# Designing a minibinder for the co-chaperonin GroES

The binder covers a surface of GroES from Acholeplasmataceae built largely of strands, where hydrophobic side chains lie among polar groups and lysines.

Target sequence: MIKPLKNNVILEIKKEETKTESGIILTTESKTKSQFGCVLEVGPEVTSLSKGDEVVYKNYSGTTVEIKGVEYMIIKEEDILAIVK

Starting binder, a helical design of 68 residues: SSPEEERERRAIIRALFELAQSEEFDLENIGKDPEMIREMFNILVEAGVSREDAQKIVDAFKAKAAAQ

Predicted complex (target, then binder):
């Protein structure tokens, strides 16, 4: 019997501005795009993450949806690049 | 935040988590299958997600599939 890996992670996407020296926010998404999220749930096969961790995720990965101002993401553990300390 | 907002948020998180763990859904391709989209919608509503929010979630998966 073959079972799929259950290593998906549910994130809440953090909206964070990076201040420039002058305080001006550039409009290019590649420079100012936040790739931070807070882990809301982890699948049973997730080994490196826990609820409440702040993480950096690979751009354009997973599936996102915004509901009432909150942006959620379903993403695989392998597409999470780092835990922020 | 109100108790109702907290309950709705938990329902959304739980429903997304159940979808992500499901052996019945291929999340990469579910948006291409109208039958699976309908099942996803029903599961979300049964988990306590409003019909409006469930449609937004379904639309996100449809949009992802359309980009492929």
């Amino acid at each position: 019997m073959i079972k799929p890996l259950k290593n998906n992670v549910i994130l809440e996407i953090k909206k964070e501005e990076t201040k420039t020296e002058s305080g001006i926010i550039l409009t290019t998404e590649s420079k100012t795009k936040s790739q931070f999220g807070c882990v809301l749930e982890v699948g049973p096969e997730v080994t490196s993450l826990s609820k409440g961790d702040e993480v950096v995720y690979k751009n354009y990965s997973g599936t996102t949806v915004e509901i009432k101002g909150v942006e959620y993401m379903i993403i695989k553990e392998e597409d999470i690049l780092a835990i922020v300390k | 935040s109100s108790p109702e907002e907290e309950r709705e948020r938990r329902a959304i998180i739980r429903a997304l988590f159940e979808l992500a763990q499901s052996e019945e859904f291929d999340l990469e391709n579910i948006g291409k299958d109208p039958e699976m989209i309908r099942e996803m919608f029903n599961i979300l509503v049964e988990a306590g997600v409003s019909r409006e929010d469930a449609q937004k979630i379904v639309d996100a998966f449809k949009a992802k599939a359309a980009a492929q």

At the start, helix 1 of the binder lays I12, I13, L16 and F17 across a patch that includes target I10, L40, Y72 and I74. Helix 3 covers target T63, V65 and I67, and acidic binder residues pair with target K68 and K76.

Every structure and outcome here comes from computation rather than from measurement. Each trial is compared with the parent, meaning the best design so far. Residues belong to the binder unless marked as the target's.

## Trial 1

Is the predicted effect of A11R, E18V and K56E on affinity positive, negative, or null?

Positive, and this variant becomes the parent. On helix 3, K56 only grazes the target, whereas E56 forms a salt bridge with target K68. Positions 11 and 18, on helix 1, make no lasting contact before or after. Elsewhere, I13, F17 and L27 gain contacts, while I57 leaves target V65 and D53 leaves target I67 and K68. The new charge pair plausibly helps, but its share cannot be separated from the rest.

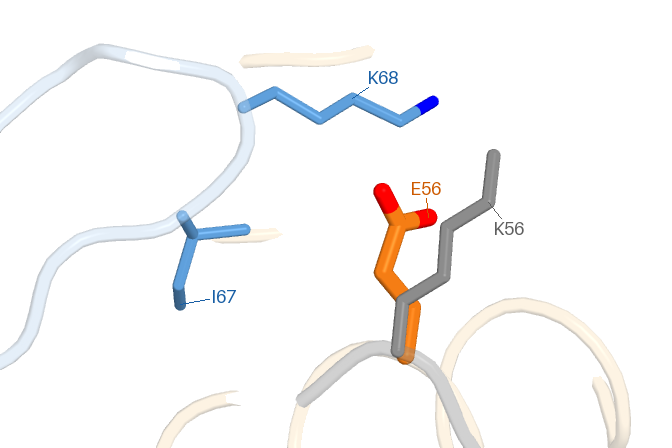
K56E near target I67 and K68, with the old binder laid onto the new pose, the old side chain gray, the new one orange and target residues blue. Dashes in these pictures mark polar contacts in a single prediction; the text follows the consensus of the predictions, so the two can differ.

## Trial 2

Would F61Y disrupt binding to the target?

Yes, binding is predicted to be severely disrupted. F61, on helix 3, rests against target V65. Tyrosine adds a hydroxyl that may be hard to accommodate in this hydrophobic spot, although the variant cannot be placed reliably enough to tell.

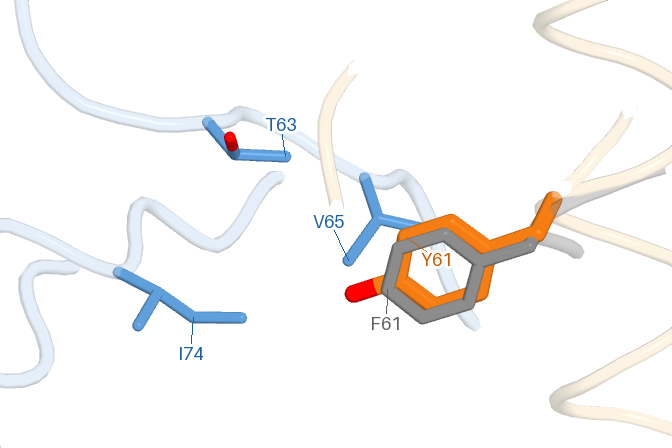
F61Y laid onto the parent's pose, near target T63, V65 and I74.

## Trial 3

Can I order the L16I, A20V and E56R variant without worrying about losing binding?

No, predicted binding drops sharply. In the parent, L16 nestles among target I10, Y72 and I74, A20 lies against target N8, and E56 pairs with target K68. The variant has no trustworthy pose. Branching near the backbone could crowd helix 1, and arginine could repel the lysine, but neither cause is established.

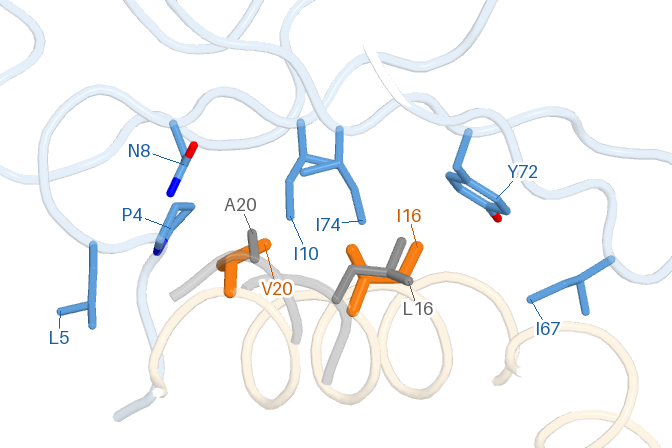
L16I and A20V, with target residues including N8, I10, Y72 and I74.

## Trial 4

Might the Q21D variant be expected to bind the target more poorly?

No; it is predicted to bind better, and it becomes the parent. Q21, on helix 1, leans on target K6, whereas D21 hydrogen-bonds to target N8. The shorter side chain seems to put an acceptor at a suitable distance, and its negative charge may also suit the nearby lysine.

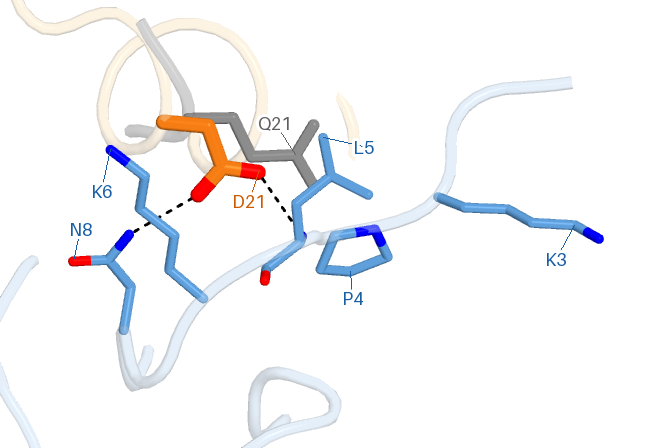
Q21D near target K3, P4, L5, K6 and N8.

## Trial 5

Do L16M, E35V and E56K have a positive, negative, or null effect on computed affinity?

Strongly negative. M16 keeps target I74 but trades target I10 and Y72 for V65. K56 replaces the salt bridge to target K68 with a meeting of like charges, and I13 and L27 lose some packing. Position 35, on helix 2, stays off the interface. Either the altered hydrophobic fit or the repulsion could account for the decline.

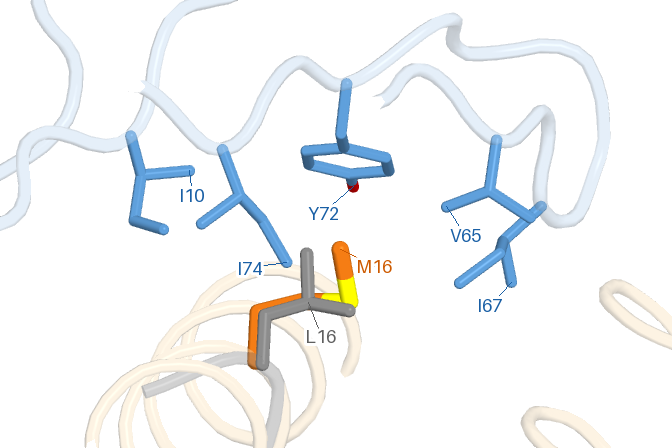
L16M among target I10, V65, I67, Y72 and I74.

## Trial 6

Would binding be disrupted by D53T?

Yes, modelled binding weakens. D53, on helix 3, has had no stable contact with the target since trial 1, and threonine makes none either. The contacts do not explain this result.

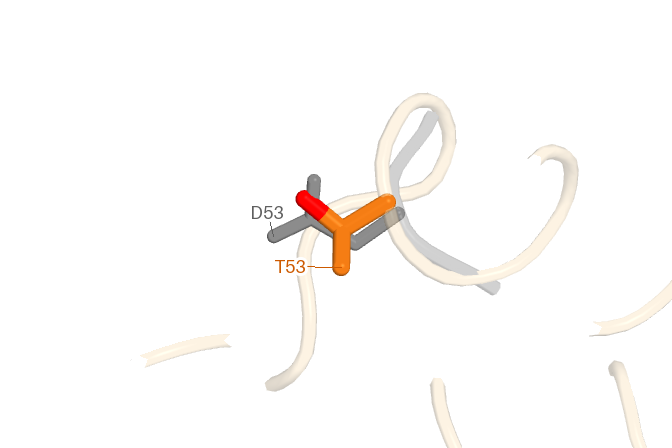
D53T, with no target residue close enough to be drawn.

## Trial 7

Can I introduce S22A, I30A and A47M without fear of losing binding?

Yes, binding is expected to improve, and all three substitutions pass into the new parent. Position 22 on helix 1 and position 30 in a loop remain out of steady contact, while M47 on helix 2 only brushes target I2. Elsewhere, E28 gains a backbone hydrogen bond with target T63. The benefit may be indirect, perhaps through a shift in the loop, and no single substitution can be credited.

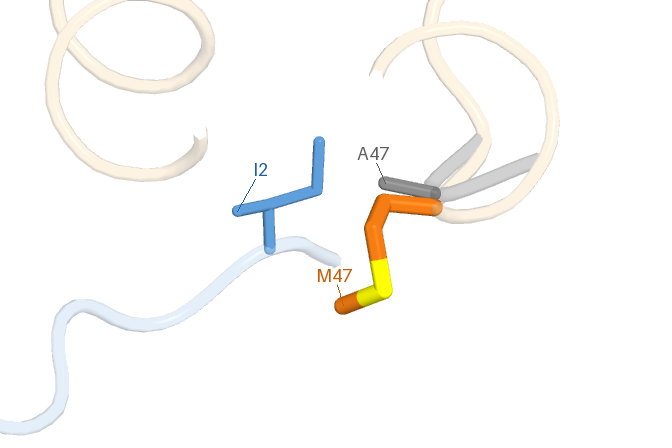
A47M beside target I2.

## Trial 8

Might F61K be expected to weaken binding?

Yes, much poorer binding is expected, and no reliable pose emerges. Lysine puts a flexible, charged chain where the ring meets target V65. Taken with F61Y, this suggests that the site tolerates added polarity poorly.

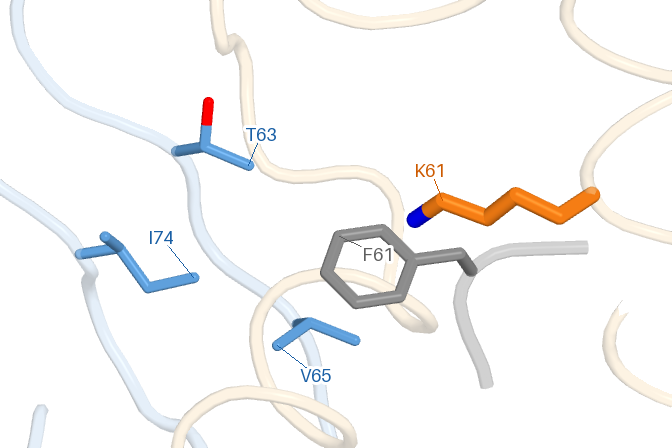
F61K laid onto the parent's pose, near target T63, V65 and I74.

## Trial 9

Is the modelled effect of I13L, L16V and M47N on affinity positive, negative, or null?

Negative, by a wide margin. L13 keeps the same partners as isoleucine, but the shorter V16 no longer reaches target Y72. N47 gives up a faint contact with target I2, while E28 loses its backbone bond with target T63 and A60 leaves target I67. An underfilled site at position 16 is a reasonable suspect, though it is not tested alone.

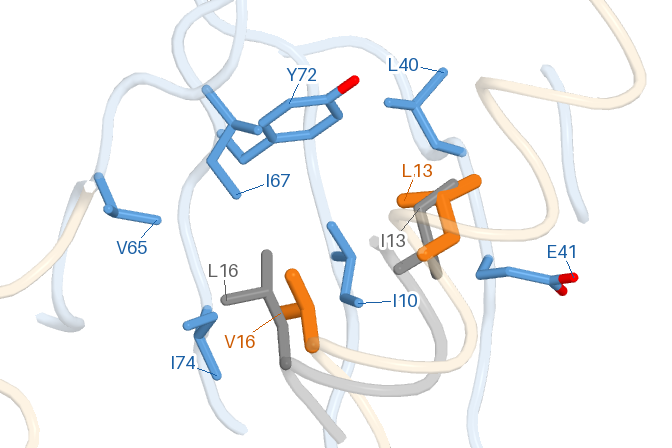
I13L and L16V, with target residues including I10, L40, Y72 and I74.

## Trial 10

Would K64L disrupt binding to GroES?

Yes, a large loss is predicted. K64, on helix 3, lies along target T63 and T64 and hydrogen-bonds to the latter's backbone. Leucine's side chain cannot form that bond and scarcely reaches either threonine, so it probably fits this polar spot badly. Other contacts rearrange, and the return of the salt bridge between D53 and target K68 does not compensate.

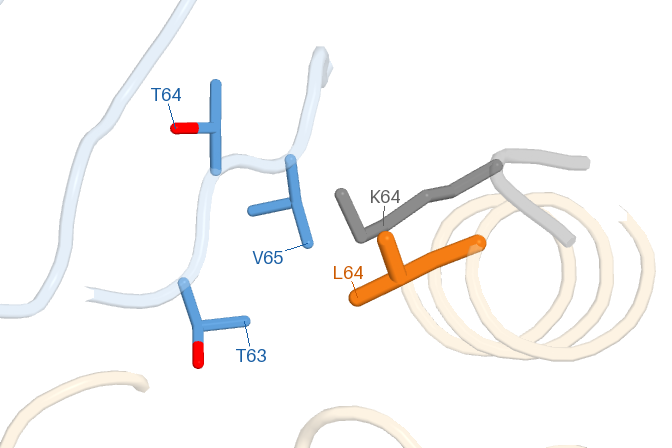
K64L near target T63, T64 and V65.

## Trial 11

Can I order R14V without worrying about binding?

No, computed binding falls steeply. From helix 1, R14 stretches to target M1 and I2, whereas valine reaches only target I2. Lost reach may be the reason, and valine's lower preference for helices could add to it.

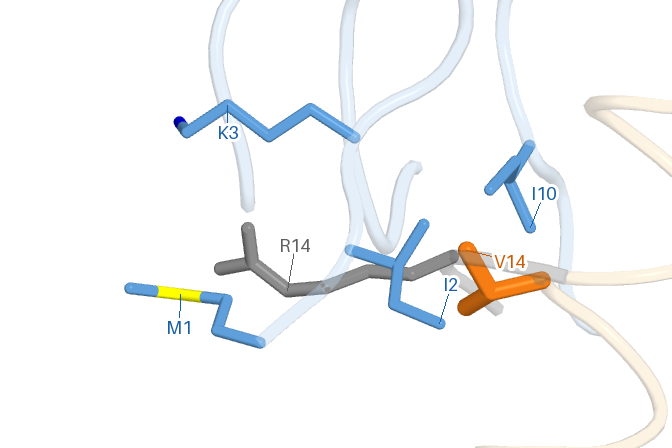
R14V near target M1, I2, K3 and I10.

## Trial 12

Might a variant with R9L, L16V and E28H bind more poorly?

Yes, far poorer binding is expected. In the parent, R9 on helix 1 skims target V70 and Y72, L16 sits in the hydrophobic patch, and loop residue E28 hydrogen-bonds to target T63. The variant's placement is too uncertain to yield contacts. L16V again accompanies a large decline, but the other substitutions may contribute.

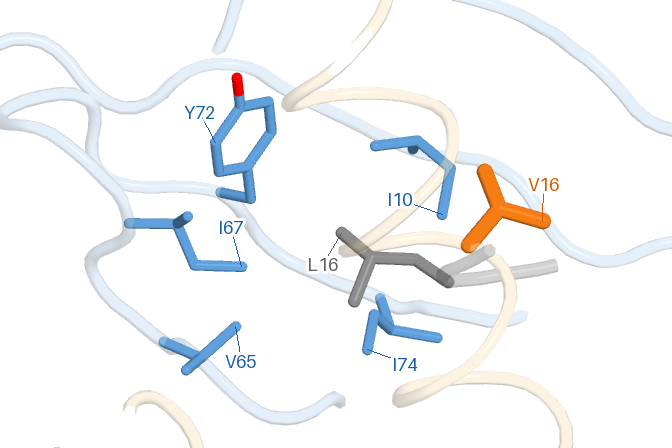
L16V laid onto the parent's pose, among target I10, V65, I67, Y72 and I74.

## Trial 13

Is E23S positive, negative, or null for predicted affinity?

Negative. E23, in the loop after helix 1, forms salt bridges with target K6 and K76. Serine is short and uncharged and holds neither, which points to a useful role for an acid between these lysines.

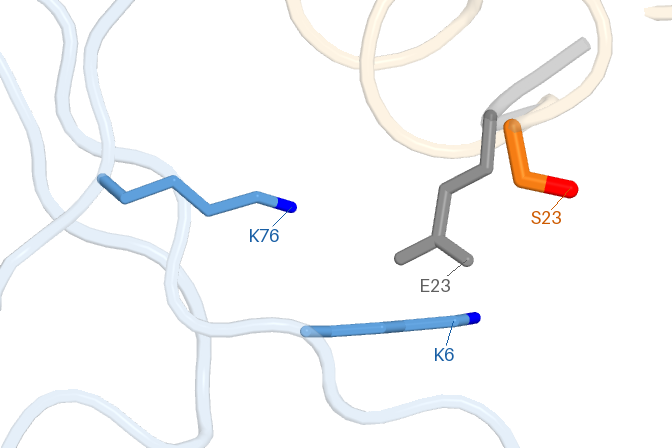
E23S near target K6 and K76.

## Trial 14

Would D21Q, E35A and M47A together disrupt binding?

Yes, modelled binding suffers greatly. In this parent, D21 hydrogen-bonds to target N8 and the backbone of target L5, and it also engages target K6. Glutamine retains only the contacts with that lysine. On helix 2, position 35 stays out of contact and A47 loses a light touch on target I2. Trial 4 makes the reversal at position 21 a likely contributor.

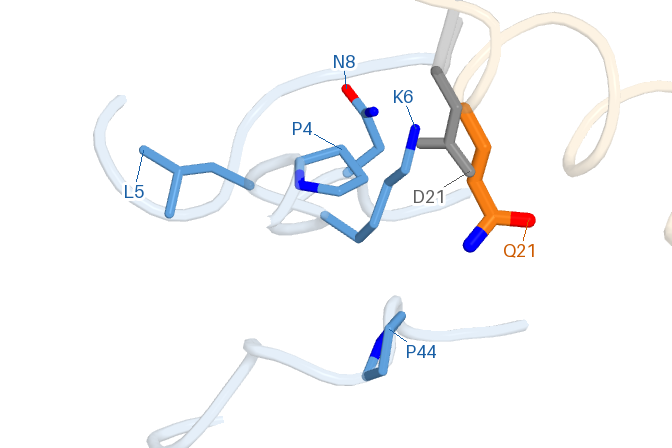
D21Q near target P4, L5, K6, N8 and P44.

## Trial 15

Is D21P safe to order if I want to keep binding?

No, a steep drop is predicted. Proline loses the aspartate's hydrogen bonds and merely grazes target N8. It may also distort the end of helix 1, which would fit the losses in the following loop: L27 leaves target I74, and E28 loses its backbone bond with target T63.

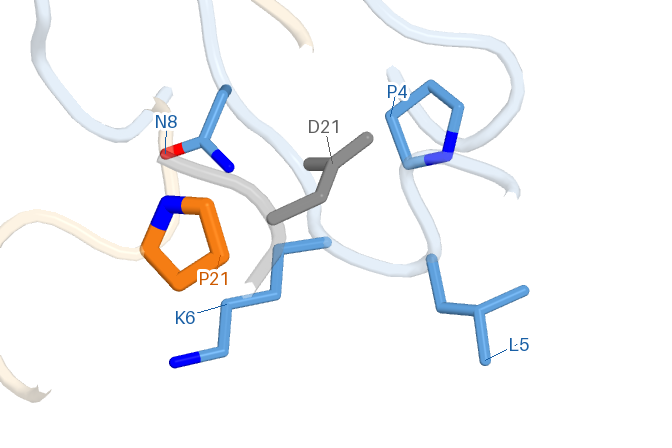
D21P near target P4, L5, K6 and N8.

## Trial 16

Should poorer binding be expected from E23S, I37A and E56K?

Yes, it is expected to be much poorer. S23 gives up the salt bridges to target K6 and K76, and K56 sets a positive charge beside target K68. Position 37, on helix 2, has no stable contact either way, and E28 again loses its backbone bond. The decline exceeds that of E23S alone, plausibly because of the charge reversal, though I37A could affect the binder's own fold.

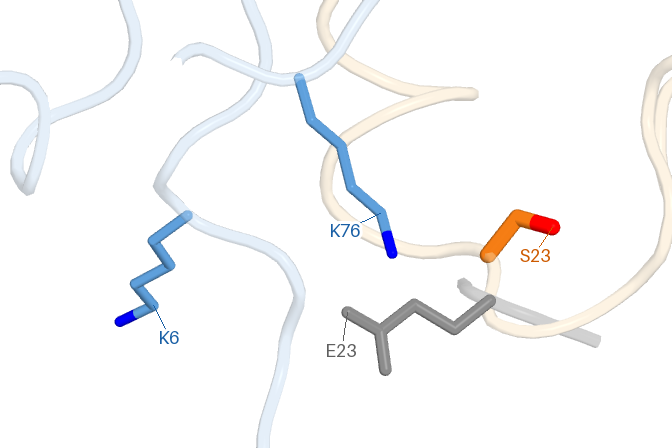
E23S with target K6 and K76.

## Trial 17

Is the computed effect of L16M, F17I and D21E on affinity positive, negative, or null?

Heavily negative. M16 exchanges target I10 for V65. The F17 ring spans target P4, N8, I10 and E41 through G43, of which isoleucine keeps only I10 and E41. E21 preserves the charge but loses the aspartate's hydrogen bonds, suggesting that length matters there. Any of these helix 1 changes could be responsible.

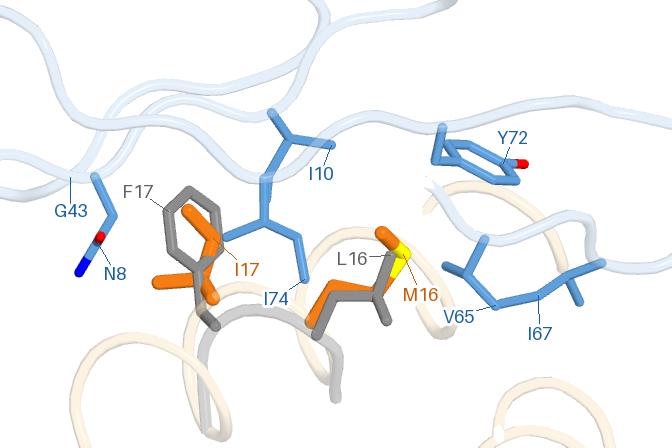
F17I and L16M, with target residues including N8, I10, G43, V65 and Y72.

## Trial 18

Would R9E disrupt binding to the target?

No, predicted binding looks about the same, and the parent is kept. R9 has only glancing contact with target V70 and Y72. E9 comes near the like-charged target E12 at no evident cost, perhaps because this edge of the interface is exposed to solvent.

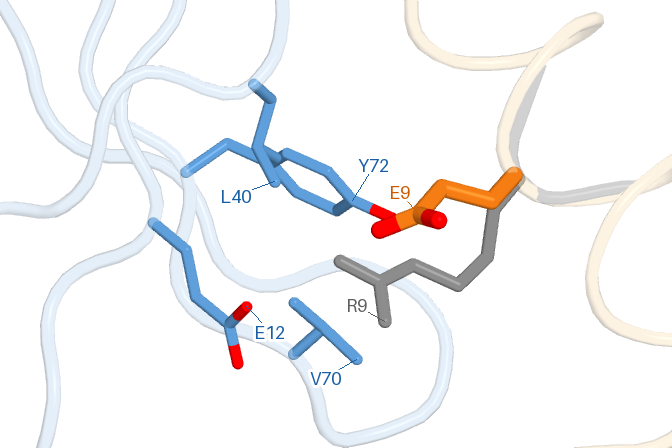
R9E near target E12, L40, V70 and Y72.

## Trial 19

Can I order K64H without worrying about losing binding?

No, binding is expected to drop a great deal. Histidine keeps the contact with target T63 and the hydrogen bond to the backbone of target T64, but no longer packs against the latter. F61 gains contact with target T63. These modest changes do not fully explain the loss. Taken with K64L, they suggest that lysine's length or charge matters beyond the hydrogen bond.

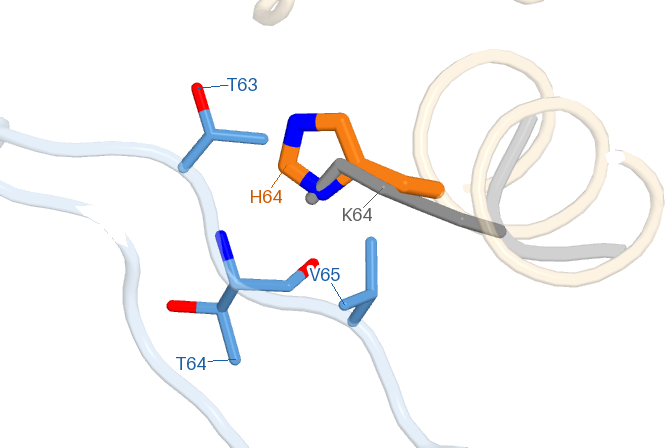
K64H near target T63, T64 and V65.

## The best design

The best design is the trial 7 variant, which carries A11R, E18V, Q21D, S22A, I30A, A47M and K56E. It is predicted to bind far better than the start, and its interface is modelled with confidence.

Its sequence: SSPEEERERRRIIRALFVLADAEEFDLENAGKDPEMIREMFNILVEMGVSREDAQEIVDAFKAKAAAQ

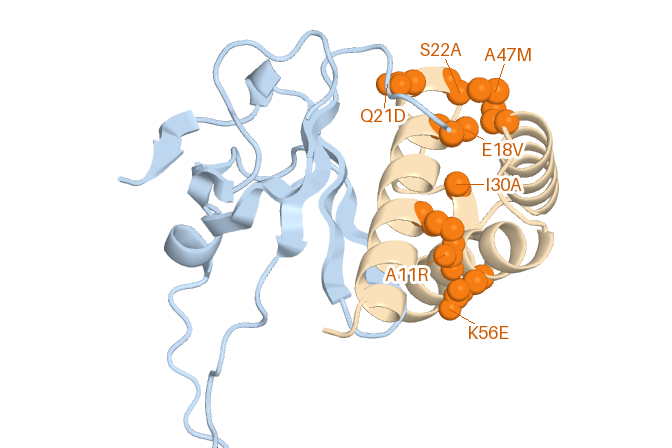
The whole final complex, with the target pale blue, the binder pale orange and side chains that differ from the start as orange spheres.

## What this target wants from a binder

The predictions favor a closely fitted hydrophobic center. I12, I13, L16 and F17 cover the patch around target I10, Y72 and I74, while F61 meets target V65. Leucine at 16 and phenylalanine at 17 appear preferable, although their replacements are tested only alongside other substitutions. The evidence for phenylalanine at 61 is more direct.

Around that center, the predictions favor acids facing the lysines: E8 and E56 at target K68, and E23 between target K6 and K76. They also favor a short hydrogen-bonding aspartate at 21 beside target L5 and N8, a long arginine at 14 reaching the target's N-terminus, and lysine at 64 along target T63 and T64.

The changes to avoid, on the same computed evidence, are added polarity at 61, a positive charge at 56, proline at 21, loss of the acid at 23, and shorter side chains at 14 or 64. Even a position without target contacts is not necessarily free to change, as D53T shows.